A phenylalanine on a helix lined with acidic residues was the most distinctive feature of the site on the target, a DUF3775 domain-containing protein from Sphingomonadales. The structures and binding effects described here all came from prediction, and none was measured.

Target sequence: MDRRSILASLLAFDRPLPELNDALDGLEWSDEPVETLRRTHIAAVVRRFAAATLTAGEVEAWASLVESREDLGFEPRHEEAIADALFDLGNPDLQGALHEIVDDLLEALEG

Starting binder: MRVLRRFRGRYRGFGRRRRFRSLKALRRLPGFEEDADRLEELKAQFLFLRREAHRTKDPEIQRAYKEVEDEYFDFKERLRRRVREARARQ

That phenylalanine, the target's F87, lay against binder residues F20, L23 and L39. The binder's helix 4 followed the target loop from N91 to L94, with L79 and V83 on L94 and R80 pairing with the target's E60 and D93. From helix 3, K43 and R50 reached the acidic patch at the target's E67 and E70. Each variant was made from the best design so far, called the baseline, and compared with it.

## Variant 1: Helices 2 and 3

With A25→D/L39→P/L47→M, predicted affinity was lower, and the starting design remained the baseline. The binder's A25 had rested on target Q95 and its L39 on target F87, but neither replacement kept a steady contact. M47 reached target E70, while the pose shifted and binder R50 lost its salt bridges to E67 and E70. Proline may have disturbed helix 3, and aspartate may have been unwelcome near so acidic a surface.

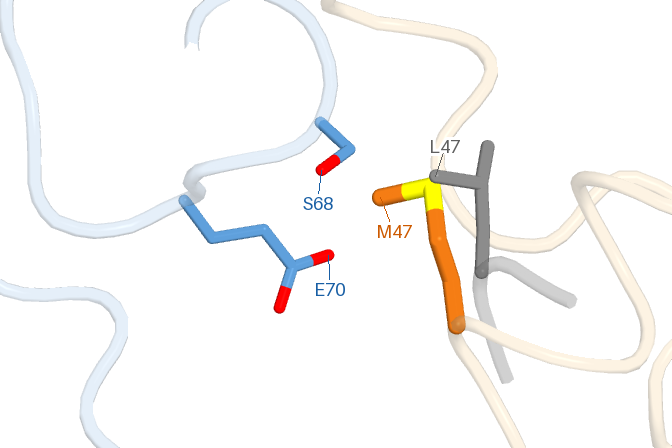
L47→M beside target S68 and E70, with the old side chain in gray laid onto the new pose, the new one in orange and target residues in blue. Each close-up shows one of several predicted models, with close polar atoms joined by dashes; some don't hold up in repeat predictions, and the text doesn't count them.

## Variant 2: Two isoleucines

F20→I/L79→I was predicted to be deleterious and was dropped. Both isoleucines kept the old partners, target F87 for position 20 and target L94 for position 79. Nearby, however, binder R80 lost its hold on target P92 and binder V83 left L94. Isoleucine branches close to the backbone, so it may have supplied the hydrophobicity without the right shape.

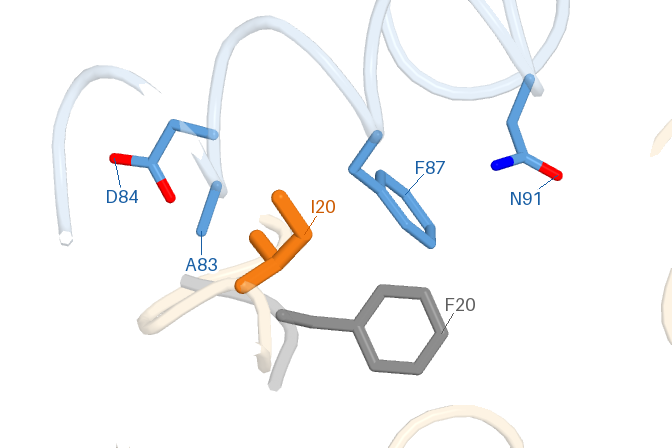
F20→I with target A83, D84, F87 and N91.

## Variant 3: The loop before helix 2

Predicted affinity decreased sharply with R21→K/L23→V, so the baseline stood. The binder's R21 had formed salt bridges with target D84 and D88, and its L23 had leaned on target F87. Although the swaps preserved charge and hydrophobicity, the variant could not be placed reliably on the target, leaving no contacts to explain the loss.

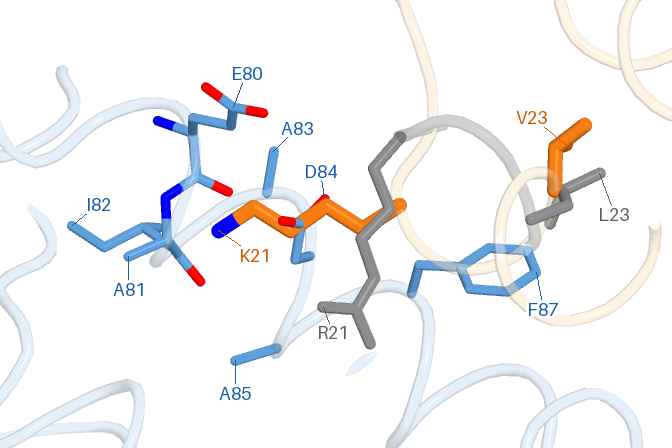
R21→K/L23→V laid onto the baseline pose, near target A83, D84 and F87.

## Variant 4: Methionines in helix 4

The pair L79→M/R80→M made the modelled interface deteriorate badly and was discarded. Binder L79 had covered target L94, while R80 had paired with target E60 and D93 and hydrogen-bonded to the P92 backbone. No dependable pose emerged. Methionine can offer neither of those polar interactions, a plausible cause, though the swap at 79 may have contributed.

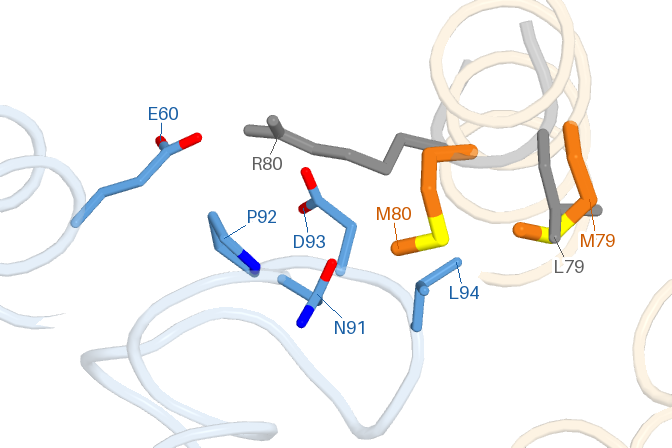
L79→M/R80→M overlaid on the baseline pose, with target E60 and the N91 to L94 loop.

## Variant 5: Helices 2 and 4

For L26→M/K76→Y/R87→N, predicted affinity was much lower, and nothing was kept. All the original binder residues had made hydrogen bonds to the target: L26 through its backbone to Q95, K76 to N91, and R87 to the backbone of D93 and L94. The variant's placement was too uncertain to show which swap mattered.

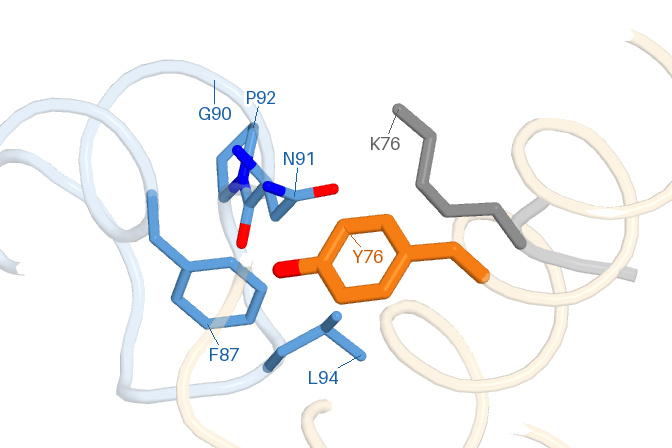
K76→Y laid onto the baseline pose, beside target G90, N91 and P92.

## Variant 6: Conservative swaps in helix 4

R80→K/V83→I lowered predicted affinity and was set aside. Binder R80 had bridged target E60, P92 and D93, with V83 sitting on target L94, and the new pose was too uncertain to read. Lysine keeps the charge but lacks arginine's broad hydrogen-bonding head, which may have mattered here, as may the extra bulk of isoleucine.

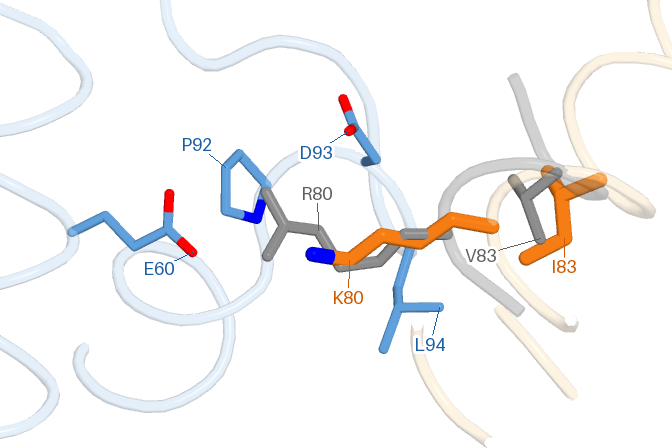
R80→K/V83→I with target E60, P92, D93 and L94.

## Variant 7: The start of helix 2

With L23→G/A25→K, predicted affinity increased greatly, and this variant became the baseline. Binder K25 still lay against target Q95, as alanine had, but added a backbone hydrogen bond to it and a salt bridge to target D104. G23 only grazed target F87, where leucine had packed. Around them, binder S22 gained a hydrogen bond to target D84 and F20 reached target E79, while R21 lost its D88 salt bridge. Glycine may have let the loop resettle as lysine supplied a complementary charge, but their effects were not separated.

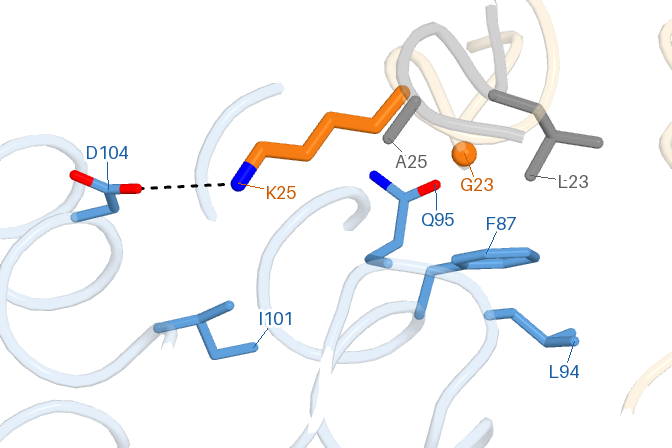
L23→G/A25→K with target F87, Q95 and D104.

## Variant 8: Loop positions 19 and 20

R19→G/F20→E was predicted to be strongly deleterious and was not retained. Binder position 19 had no steady contact before or after. F20 had lain across target E79, E80 and A83, whereas glutamate found no partner, plausibly repelled by those acids. The pose shifted, breaking the links from binder S22 to target D84 and from binder K25 to target D104.

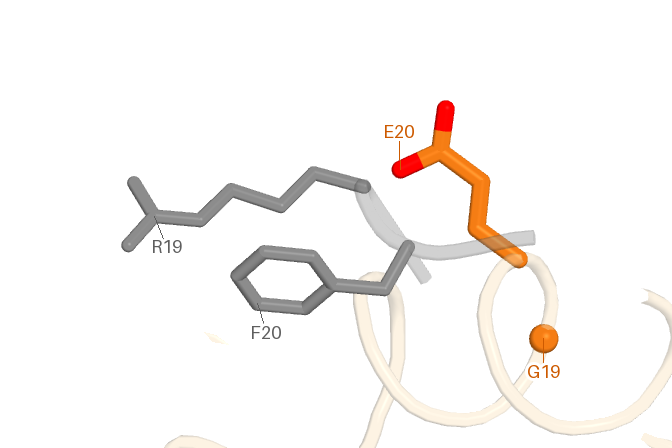
R19→G/F20→E with the old binder laid onto the new pose and no target residue close enough to draw.

## Variant 9: Basic residues in helices 3 and 4

The modelled interface deteriorated markedly with K43→F/R55→K/R87→Q, leaving the baseline unchanged. Binder F43 still touched target E67 but could not form lysine's salt bridge. K55 lost the arginine's contact with target W29, and Q87 merely brushed target D93 where arginine had bonded to the backbone. The pose shifted too. Putting a nonpolar ring against a carboxylate was one likely cost among several.

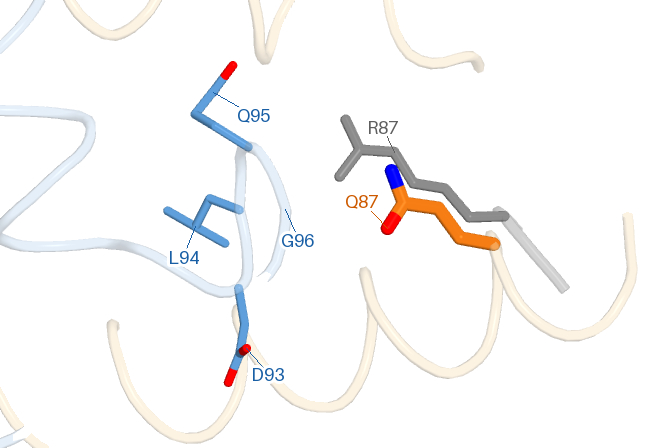
R87→Q beside target D93, L94 and Q95.

## Variant 10: Loop positions 20 and 23

Predicted affinity fell steeply for F20→R/G23→I, which was rejected. The binder adopted a different pose, in which R20 made no lasting contact, although its charge might have suited the target E79 and E80 that phenylalanine had touched. I23, like glycine, only skimmed target F87 and Q95. The loop may have needed the aromatic ring, the glycine's freedom, or both.

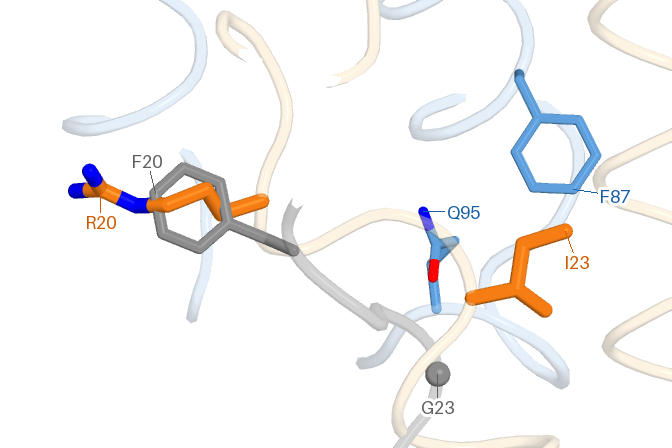
F20→R/G23→I near target F87 and Q95, with the old binder laid onto the new pose.

## Variant 11: The loop and helix 4

F20→N/L79→Y/V83→L gave a far lower predicted affinity, and the baseline held. Binder N20 touched target F74 instead of E79, E80 and A83. The larger Y79 and L83 both stayed on target L94, but the pose shifted and binder K24 lost its salt bridges to target E80 and D84. Extra bulk over L94 may have displaced the binder, compounding the loss of the ring at 20.

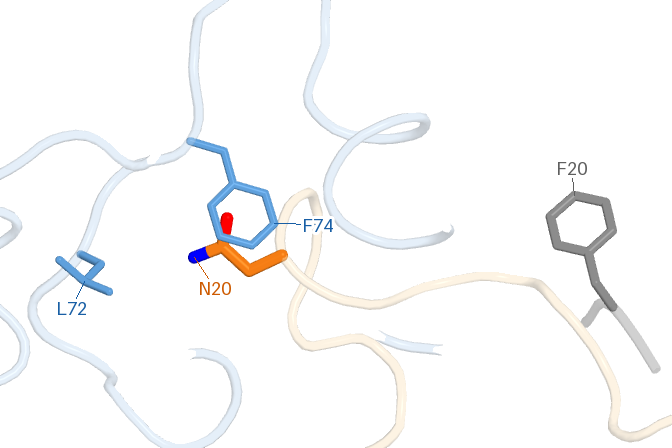
F20→N near target L72 and F74, with the old binder laid onto the new pose.

## Variant 12: Positions 16, 17 and 25

With R16→K/R17→F/K25→R, the modelled interface deteriorated, so the swaps were dropped. Binder position 16 stayed out of contact, and F17 gained a contact with target E67. R25 paired with target D88 instead of D104 and lost the backbone hydrogen bond to Q95, while binder L26 left target L94. Positive charge alone was perhaps not enough at 25.

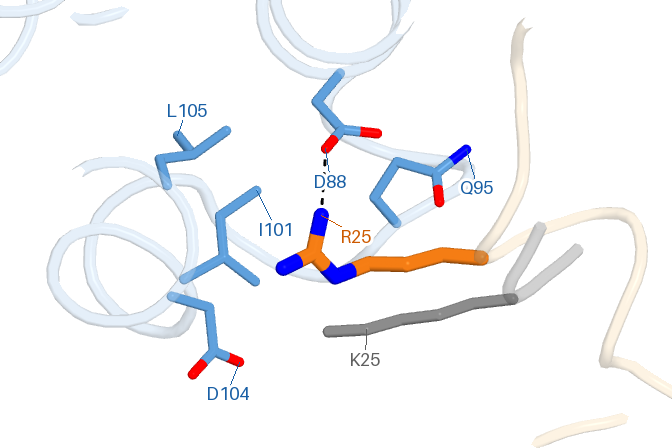
K25→R with target D88, Q95 and D104.

## Variant 13: Shorter side chains in helix 4

K76→D/L79→T caused a large decrease in predicted affinity and went no further. Binder K76 had hydrogen-bonded to target N91 and the G90 backbone, and L79 had packed against target L94. The model found no trustworthy pose. Aspartate cannot donate to a backbone carbonyl and threonine offers little nonpolar surface, so either could have loosened the grip on this loop.

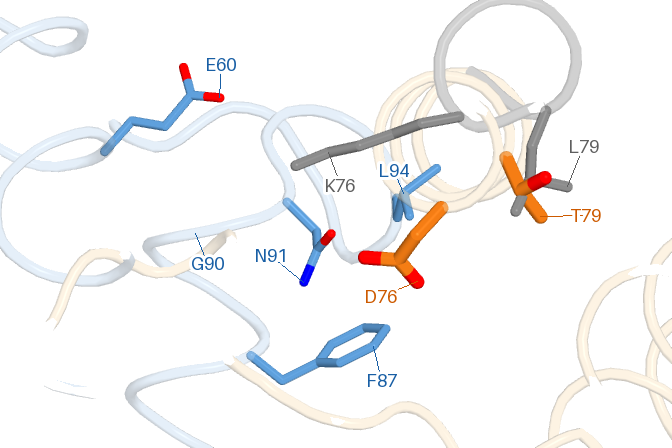
K76→D/L79→T laid onto the baseline pose, with target G90, N91 and L94.

## Variant 14: Positions 22 and 40

Predicted affinity was higher with S22→G/E40→N, which became the new baseline. Binder G22 gave up serine's hydrogen bond to target D84 and only grazed that helix, while N40 lay on target F87 as glutamate had. The pose shifted, taking binder F20 from target E79 and E80 to E67, and bringing R10 onto target W29 and F14 onto target S68. A more flexible loop and the removal of a negative charge may both have helped.

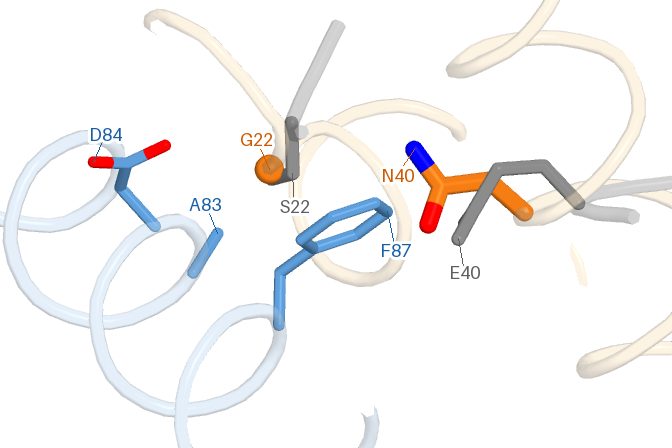
S22→G/E40→N with target A83, D84 and F87.

## Variant 15: Positions 50, 72 and 87

R50→Q/Y72→H/R87→S was predicted to be beneficial, and all three swaps were carried forward. Binder R50 and Y72 had only brushed target S64 and N91, respectively, and R87 had bonded to the target's L94 backbone. None of the replacements made a steady contact. Elsewhere, binder K25 and L26 gained backbone hydrogen bonds to target Q95, and R19 reached target E67. Any benefit was presumably indirect, since the contacts at the swapped positions did not explain it.

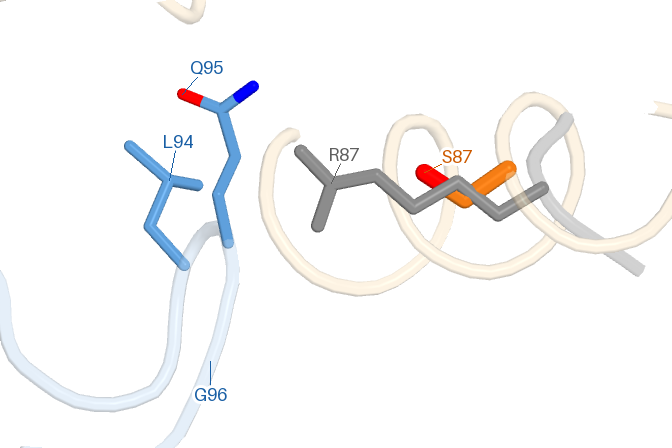
R87→S beside target L94, Q95 and G96.

## Variant 16: Charges in helices 2 and 3

K24→R/E33→S/R51→H left predicted affinity about the same, so the baseline was kept. Binder R24 retained the backbone hydrogen bond to target D84 and added a salt bridge, while position 33 remained out of contact. H51 lost the arginine's salt bridge to target E70 but also escaped the like charge of target R69. These gains and losses may have cancelled.

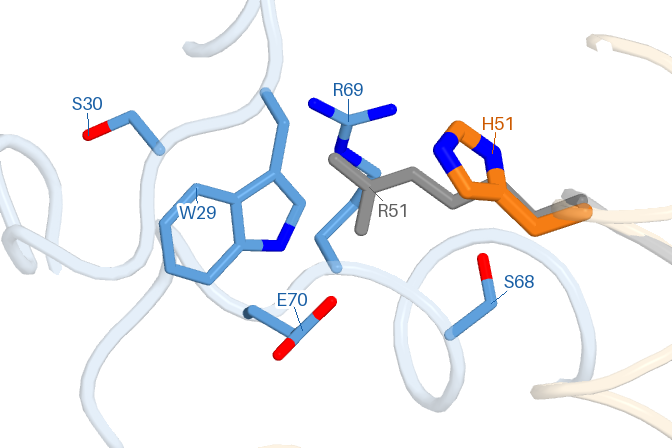
R51→H with target W29, R69 and E70.

## Variant 17: Positions 29 and 47

The pair L29→T/L47→Y was predicted to be neutral and was not adopted. Binder T29 lost a glancing contact with target Q95. Y47 kept leucine's packing on target E67 and S68 and added hydrogen bonds to E67 and the S64 backbone. Binder R10, F14 and R19 each lost a contact, however, possibly offsetting what the tyrosine gained.

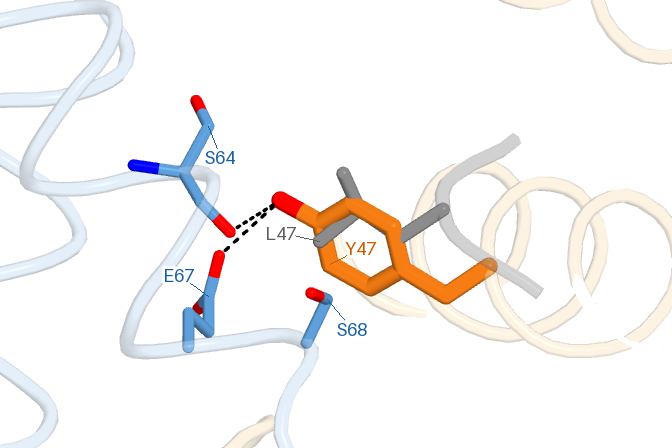
L47→Y with target S64, E67 and S68.

## Variant 18: Loop positions 21 and 23

With R21→Y/G23→A, predicted affinity was far lower, and the baseline stayed. Binder Y21 packed on target E79, E80 and A83, where arginine had been idle. A23 touched target F87 but lost glycine's backbone hydrogen bond to D84. Binder R19 also let go of target E67 and L72, and N40 left F87. Even a methyl group at 23 may have hindered the loop, though the tyrosine could share the blame.

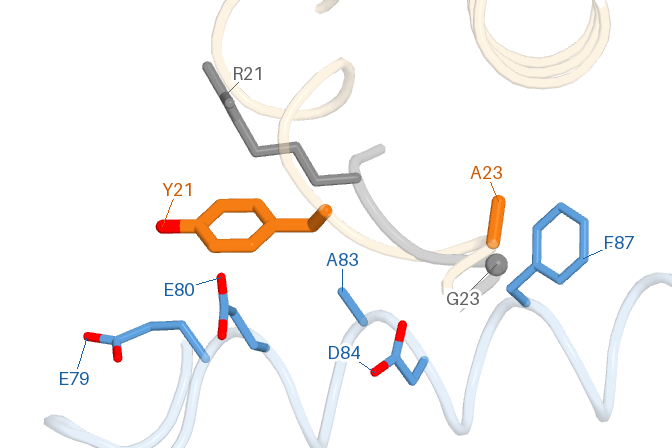
R21→Y/G23→A with target E79, E80, A83, D84 and F87.

## The resulting design

The best design was variant 15, which carried S22→G/L23→G/A25→K/E40→N/R50→Q/Y72→H/R87→S. Its interface was modelled with confidence, and its predicted affinity was much higher than that of the starting binder.

Final binder: MRVLRRFRGRYRGFGRRRRFRGGKKLRRLPGFEEDADRLNELKAQFLFLQREAHRTKDPEIQRAYKEVEDEHFDFKERLRRRVREASARQ

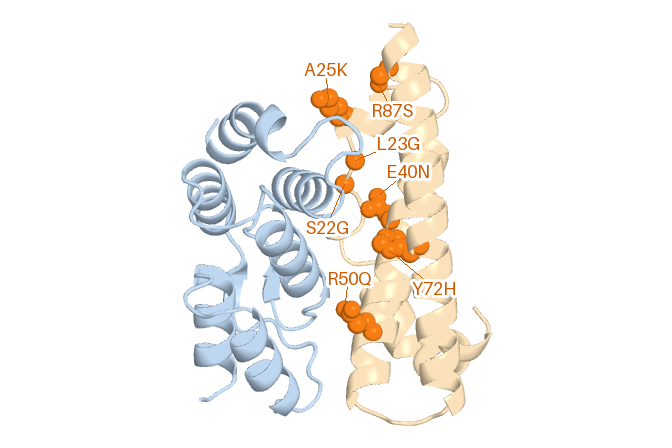
The whole final complex, with the target in pale blue, the binder in pale orange and side chains that differ from the start as orange spheres.

## What the predictions favored

No swap was tested alone, so these preferences were inferred from combinations. At the target's G90 to L94 loop, the predictions favored binder K76 and R80 as hydrogen-bond donors, with the moderately sized, nonpolar L79 and V83 covering L94. Every variant that altered one of these fared worse. Binder R87 was dispensable in the serine variant, although those carrying asparagine or glutamine there did poorly.

Along target D84 and Q95, the favored arrangement was a flexible G22 and G23 followed by lysine at 25, with the backbone of binder residues 23 to 26 making the hydrogen bonds. Target F87 was covered by binder L39 and the uncharged N40. Around target E67, the best design used K43 for a salt bridge, R19 for hydrogen bonds to the backbone, and F20 and L47 for packing, with tyrosine tolerated at 47.

The predictions argued against replacing the binder's F20, restoring a side chain at 23, putting proline at 39, or introducing acids at 20, 25 or 76. Added positive charge was no guarantee on this acidic surface, and neither were new side-chain contacts that came at the expense of existing ones.